The binder covers a patch of a methyltransferase type 11 domain-containing protein where helices, loops and a little strand present a mix of nonpolar and charged side chains.

Target sequence: MGINLEFVATLAEMRSQLPGKATVIELGAQDVSADPFAVAKLLAGFGFENSGPINTAAELYRRSGFSGYDAIDINGGSENVHTFDLNHDLTSTYGFTRTFDLVTNLGTLEHCFDQASGFRNMHRLTKTGGIMIHCLPSQGLVNHAFYNYHPRLIAELAKANGYEISYVFLTADFTPKRVPYTIENFQLHDGRDVLFYAVMRKANEADFKNPSDSMFTDQENVMAGEYRPYVKAPWSNIRTDGN

Starting nanobody: QVQLQESGGGLVQAGGSLRLSCAASGNIDDIFINGWYRQAPGKERELVASISSLGFEFYADSVKGRFTISRDNAKNTVYLQMNSLKPEDTAVYYCAALQFVGGIGGGFYEDLDFYWGQGTQVTVSS

Predicted complex (target, then binder):
Amino acid sequence: MGINLEFVATLAEMRSQLPGKATVIELGAQDVSADPFAVAKLLAGFGFENSGPINTAAELYRRSGFSGYDAIDINGGSENVHTFDLNHDLTSTYGFTRTFDLVTNLGTLEHCFDQASGFRNMHRLTKTGGIMIHCLPSQGLVNHAFYNYHPRLIAELAKANGYEISYVFLTADFTPKRVPYTIENFQLHDGRDVLFYAVMRKANEADFKNPSDSMFTDQENVMAGEYRPYVKAPWSNIRTDGN
Amino acid sequence: QVQLQESGGGLVQAGGSLRLSCAASGNIDDIFINGWYRQAPGKERELVASISSLGFEFYADSVKGRFTISRDNAKNTVYLQMNSLKPEDTAVYYCAALQFVGGIGGGFYEDLDFYWGQGTQVTVSS
Repeated sequence: MGINLEFVATLAEMRSQLPGKATVIELGAQDVSADPFAVAKLLAGFGFENSGPINTAAELYRRSGFSGYDAIDINGGSENVHTFDLNHDLTSTYGFTRTFDLVTNLGTLEHCFDQASGFRNMHRLTKTGGIMIHCLPSQGLVNHAFYNYHPRLIAELAKANGYEISYVFLTADFTPKRVPYTIENFQLHDGRDVLFYAVMRKANEADFKNPSDSMFTDQENVMAGEYRPYVKAPWSNIRTDGN
Repeated sequence: QVQLQESGGGLVQAGGSLRLSCAASGNIDDIFINGWYRQAPGKERELVASISSLGFEFYADSVKGRFTISRDNAKNTVYLQMNSLKPEDTAVYYCAALQFVGGIGGGFYEDLDFYWGQGTQVTVSS
């Protein structure tokens, strides 16, 4: 996945909602996967100085006005890249208590077996008022990772934890076109390689809460849409009209 | 590629207002950001305001609170409302679009560039 054009645009859009000297941590150290000159040109379209190509994540964040850059990766080995296993609580396992204004998950947590640990770690890493950006596989991506995610998970995480969702969009087949998430747009991309991006703010000090699927108890979840049961006719011995 | 045409420039007294329009035609797909730039004589072209495909707006410090960018997707038109104009705002104003034009052969290269209108003169007299 890496740092691509749609992420750079998303970062630039969110930047003014963060402090002037904001800090960032990446879940998974990301490479720049777009043309470094195109990255710089895109950032310039949002008013940032174009002082040449952007070849690294660290350069991107510095040029975007961030004062600190860290990453978590199993292939660490530098001072700012922490060799942590996200299957474990970072505080109790590694003594890591630092928090950040921006936390990104660009193609990382789908490789983490313990999903609750992964999302709880991300929550804990995020300052109150901080922003979380996800890019996650949703459809297709055969043999990429353990998990593909329905965007409804983001809505349930936000509900359980009081996150403020700024926006959610889809991309298809690794092209940079950002299509706003709707159930209709998600269905129209059936059979493609679909990533979704979610931008959320951590709005309060509360500890992480595991979400429940509120589709069965609360129909106001904007990300869920109309429930679609797994079973239709001809399984006529299953009631479809009286739930 | 997108094609852009500005209108709405002219002569106005300091303190006055103008509204610039930028009509888009041709290929309007995959625009990341629409912008208004300006160039005064002897100066570099500078960003005045921009609006992203998702509706996020950016303003140069010199125009914040006075200028408003907006987009009407039904008309494929971007607007710049300029209020409280000052003589320092005198320039040729250019509409711009930063557009991705996908190439042949899959998702390993990116063809991203600025496309420009012809410009419209704004003159603010004291």

Residues are numbered sequentially along each chain, without an antibody numbering scheme. Every structure and every effect on binding described here is computed, not measured. Each trial is compared with the parent sequence, the best design so far, and its replacements are carried forward only where stated.

## Trial 1: L112I

Binder Leu112, in CDR3, touches target Leu5 and Ala38, and its backbone hydrogen-bonds to Lys41. If L112I were made, would binding suffer?

Result: Yes, predicted binding suffers greatly. Ile112 keeps the hydrogen bond but moves from target Ala38 toward Leu42. The pose shifts, and binder Phe32 leaves target Leu5 and Pro176. Branching nearer the backbone may fit poorly here.

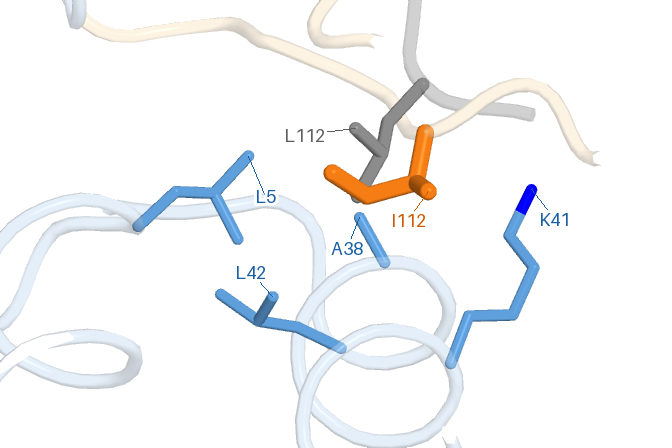
L112I with target Leu5, Ala38, Lys41 and Leu42 in blue, the old side chain in gray and the new in orange. The close-ups each come from a single predicted structure, whose polar contacts are dashed; the text goes by what most predictions agree on, which may be fewer bonds.

## Trial 2: F56R and L112I

Binder Phe56, in CDR2, lies against target Glu13, Met14 and Tyr167, and binder Leu112 against Leu5 and Ala38. How would you describe the impact of F56R with L112I?

Result: Strongly negative, most likely. No reliable pose emerges. L112I already fares badly alone, so the arginine's share is unknown.

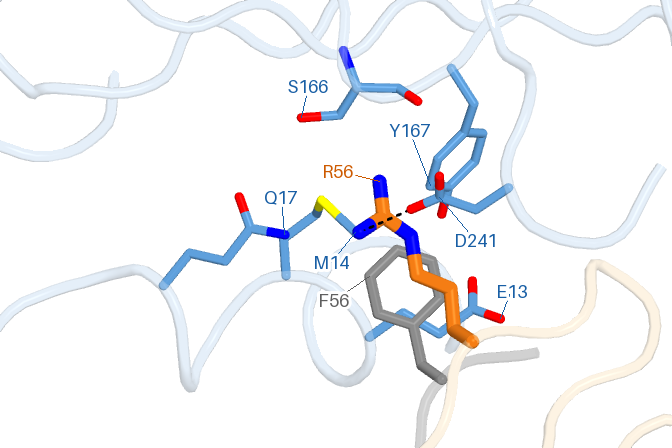
F56R with target residues including Glu13, Met14 and Tyr167.

## Trial 3: S52A and F58Y

In CDR2, Ser52 hydrogen-bonds to target Glu13, while Phe58 touches target Ala12, Glu13 and Phe46. Does S52A with F58Y make the binder stick better?

Result: No, predicted binding is much worse. Ala52 keeps its packing but loses the hydrogen bond, and Tyr58 meets target Phe46 and Gly47. Depriving the glutamate of a partner may be costly, though neither replacement is isolated.

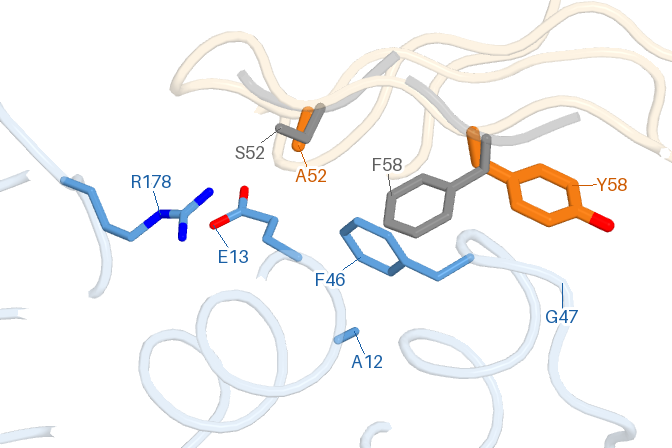
S52A and F58Y with target Ala12, Glu13, Phe46, Gly47 and Arg178.

## Trial 4: D30A

Binder Asp30, in CDR1, only grazes target Lys177. Up, down or flat: how does D30A affect binding?

Result: Flat, as modelled. Ala30 rests against that lysine and binder Asp29 forms a salt bridge with it, perhaps offsetting a lost hydrogen bond from binder Ser50 to target Gly45.

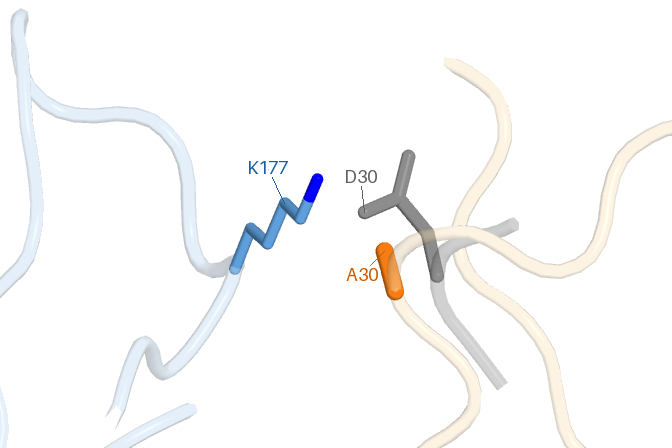
D30A with target Lys177.

## Trial 5: F56L and L112N

Binder Phe56 covers target Glu13, Met14 and Tyr167, while binder Leu112 meets Leu5 and Ala38. Does F56L with L112N represent an improvement?

Result: No, a large predicted regression. Leu56 retains only target Tyr167, and Asn112 hydrogen-bonds to the target backbone at Ala38 and Leu42. The pose shifts, displacing binder Phe32. Lost nonpolar packing probably outweighs the new bonds.

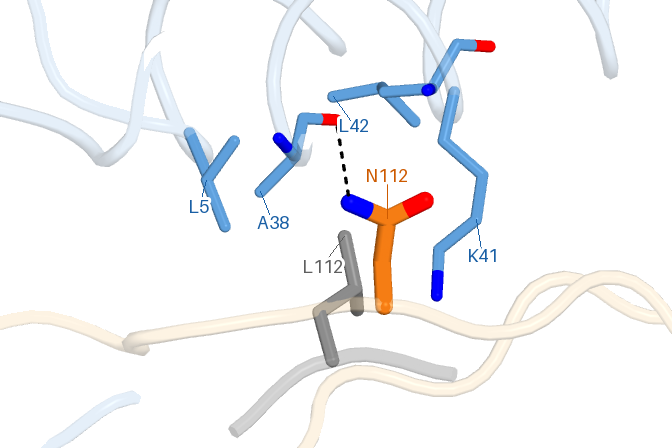
L112N with target Leu5, Ala38, Lys41 and Leu42.

## Trial 6: F100V

Binder Phe100, in CDR3, contacts target Leu5 and Pro176. If F100V were made, would binding suffer?

Result: No, it is expected to hold steady. Val100 merely brushes Pro176, but new contacts, including binder Glu110 with that proline, may compensate.

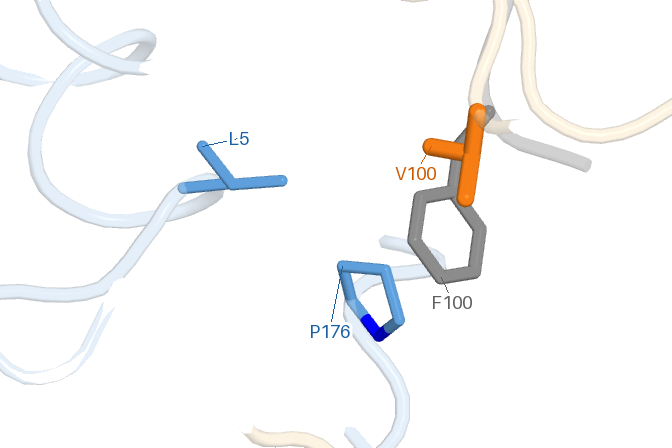
F100V with target Leu5 and Pro176.

## Trial 7: F58L

Binder Phe58 sits against target Ala12, Glu13 and Phe46. How would you describe the impact of F58L?

Result: Strongly negative in the prediction, with no dependable pose to inspect. Leucine may be unable to reproduce the aromatic packing against target Phe46.

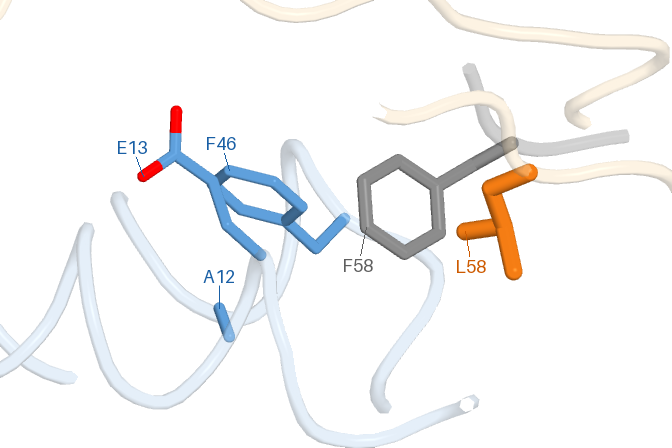
F58L with target Ala12, Glu13 and Phe46.

## Trial 8: S53A and L98Y

Ser53 in CDR2 hydrogen-bonds to target Arg178, and Leu98 in CDR3 touches target Lys41 and Leu42. Does S53A with L98Y make the binder stick better?

Result: No, computed binding is far worse. Ala53 has no lasting contact, while Tyr98 adds a hydrogen bond to target Gly45. Binder Leu112 loses its bond to Lys41. The missing hydroxyl, crowding by tyrosine, or both could be responsible.

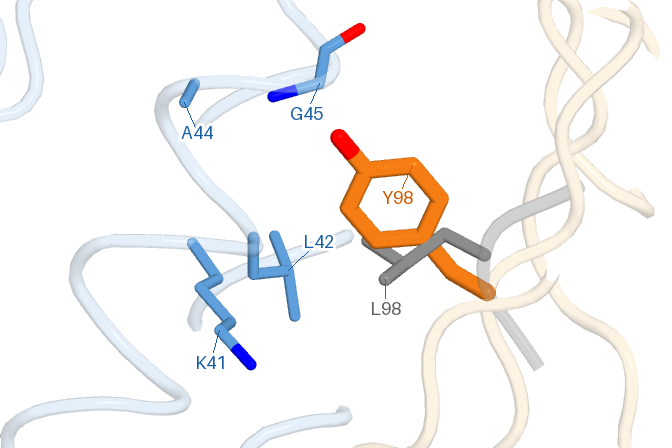
L98Y with target Lys41, Leu42, Ala44 and Gly45.

## Trial 9: F32M

Binder Phe32, in CDR1, nestles among target Leu5, Ala9, Leu42 and Pro176. Up, down or flat: how does F32M affect binding?

Result: Up, by prediction, and F32M joins the parent sequence. Met32 keeps those contacts except Ala9, so the contacts do not explain the gain. Its flexible chain may simply fit more comfortably.

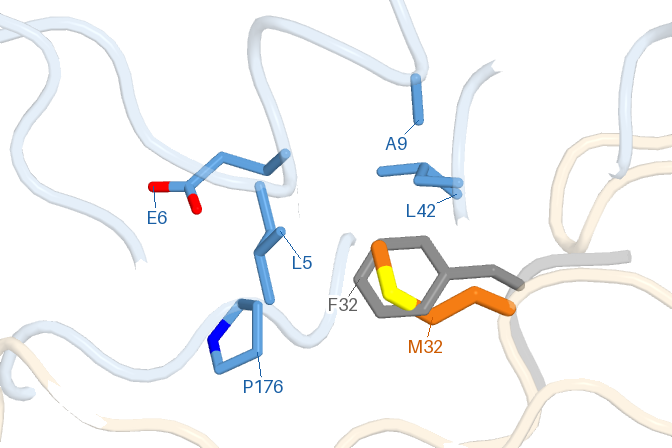
F32M with target Leu5, Glu6, Ala9, Leu42 and Pro176.

## Trial 10: F100S and I104V

In CDR3, Phe100 now rests on target Pro176, and Ile104 skims target Thr175. Is F100S with I104V an improvement?

Result: No, predicted binding is about the same. Ser100 still meets the proline, while Val104 has no steady partner. Binder Asp29 gains a salt bridge to target Lys177, possibly balancing interactions lost at target Lys41.

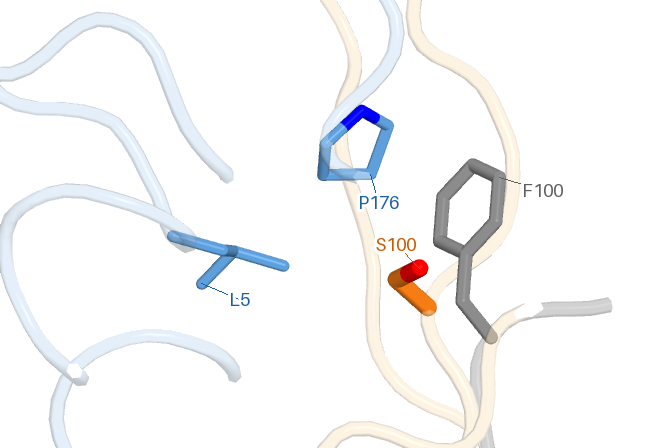
F100S with target Leu5 and Pro176.

## Trial 11: F58Y and E110T

Binder Phe58 contacts target Phe46, while Glu110 in CDR3 scarcely reaches target Asp35. If F58Y and E110T were made, would binding suffer?

Result: No, it is predicted to hold steady. Tyr58 touches target Phe46 and Gly47, and Thr110 makes no lasting contact. Tyrosine's ring seems acceptable, which points toward S52A as the trouble in trial 3, although the backgrounds differ.

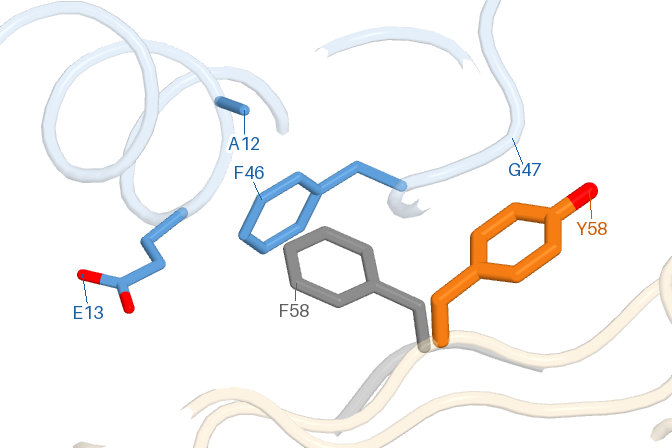
F58Y with target Ala12, Glu13, Phe46 and Gly47.

## Trial 12: F108Y and L112F

In CDR3, Phe108 leans on target Pro36, and Leu112 on target Leu5 and Ala38. How would you describe the impact of F108Y with L112F?

Result: Strongly negative, as computed. Tyr108 only grazes target Ser33 to Asp35. Phe112 meets target Ala38 and Leu42 but loses Leu5 and the Lys41 hydrogen bond, and binder Met32 leaves both leucines. The bulkier ring at 112 may disturb this cluster, though F108Y could contribute.

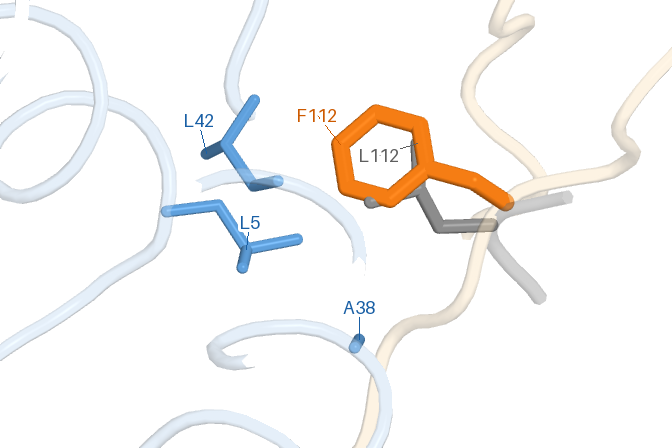
L112F with target Leu5, Ala38 and Leu42.

## Trial 13: F100V and Y109R

Binder Phe100 touches target Pro176, whereas Tyr109, also in CDR3, has no stable partner on the target. Does F100V with Y109R make the binder stick better?

Result: Yes, predicted binding improves, and both replacements enter the parent sequence. Val100 keeps the proline contact, Arg109 lies along target Ala34, Asp35 and Pro36, and binder Glu110 hydrogen-bonds to the backbone of target Leu5. F100V alone was neutral on the earlier parent, so arginine is the likelier cause, its positive charge plausibly suiting Asp35.

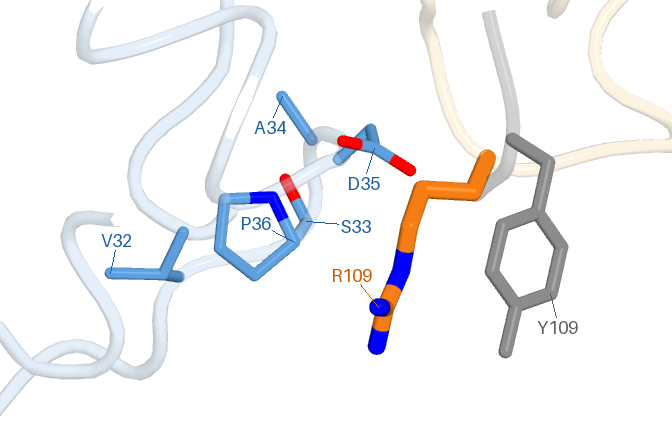
Y109R with target Val32, Ser33, Ala34, Asp35 and Pro36.

## Trial 14: V100L and D113W

In CDR3, Val100 meets target Pro176, and Asp113 forms a salt bridge with target Lys41. Up, down or flat: how does V100L with D113W affect binding?

Result: Down, in the model. Leu100 still touches the proline, but Trp113 finds no steady contact, and binder Glu110 loses its bond to target Leu5. The missing salt bridge may matter, although trial 10 tolerates its loss.

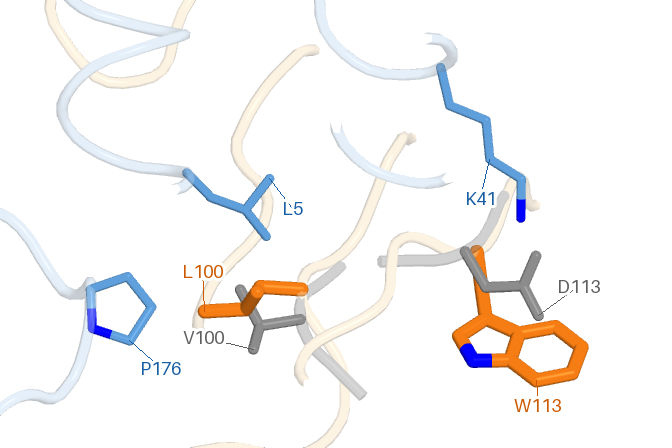
V100L and D113W with target Leu5, Lys41 and Pro176.

## Trial 15: S52T

Binder Ser52 hydrogen-bonds to target Glu13 and touches Phe46. Does S52T represent an improvement?

Result: No, expected binding is essentially unchanged. Thr52 preserves both interactions, consistent with the hydroxyl being what matters here.

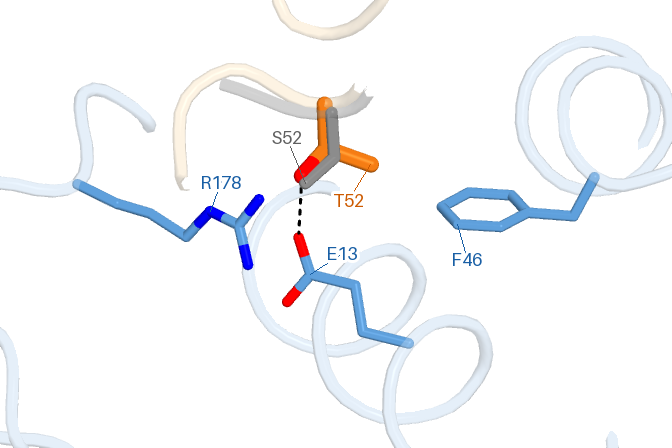
S52T with target Glu13, Phe46 and Arg178.

## What this target wants

The best design carries F32M, F100V and Y109R. It is predicted to bind better than the start, with a confidently modelled interface.

Final sequence: QVQLQESGGGLVQAGGSLRLSCAASGNIDDIMINGWYRQAPGKERELVASISSLGFEFYADSVKGRFTISRDNAKNTVYLQMNSLKPEDTAVYYCAALQVVGGIGGGFREDLDFYWGQGTQVTVSS

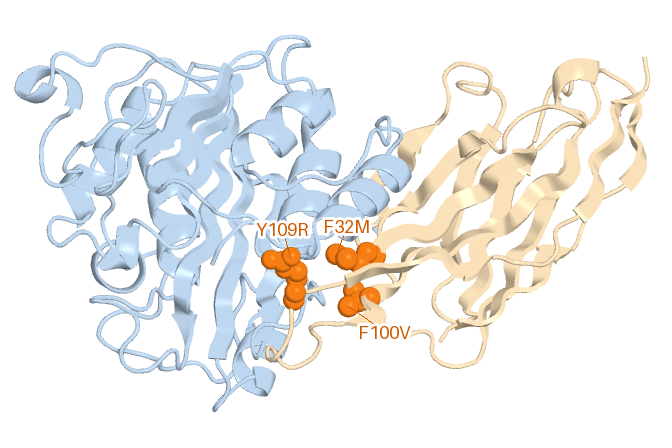
The final complex, with the target pale blue, the binder pale orange and the replaced side chains as orange spheres.

The predictions favor nonpolar packing around target Leu5 and Leu42, supplied by methionine at binder position 32 and leucine at 112. In CDR2, they favor a hydroxyl at 52 for target Glu13 and an aromatic ring at 58 for target Phe46. In CDR3, they favor complementary charges: arginine at 109 near target Asp35 and aspartate at 113 facing target Lys41. These charges, like binder Ser53, Phe56 and Leu98, look worth keeping, though the evidence comes from paired replacements.

Binder positions 30 and 100 appear tolerant of smaller side chains. The predictions argue against removing the hydroxyl at 52 or the ring at 58, and against replacing Leu112, even with the closely related isoleucine.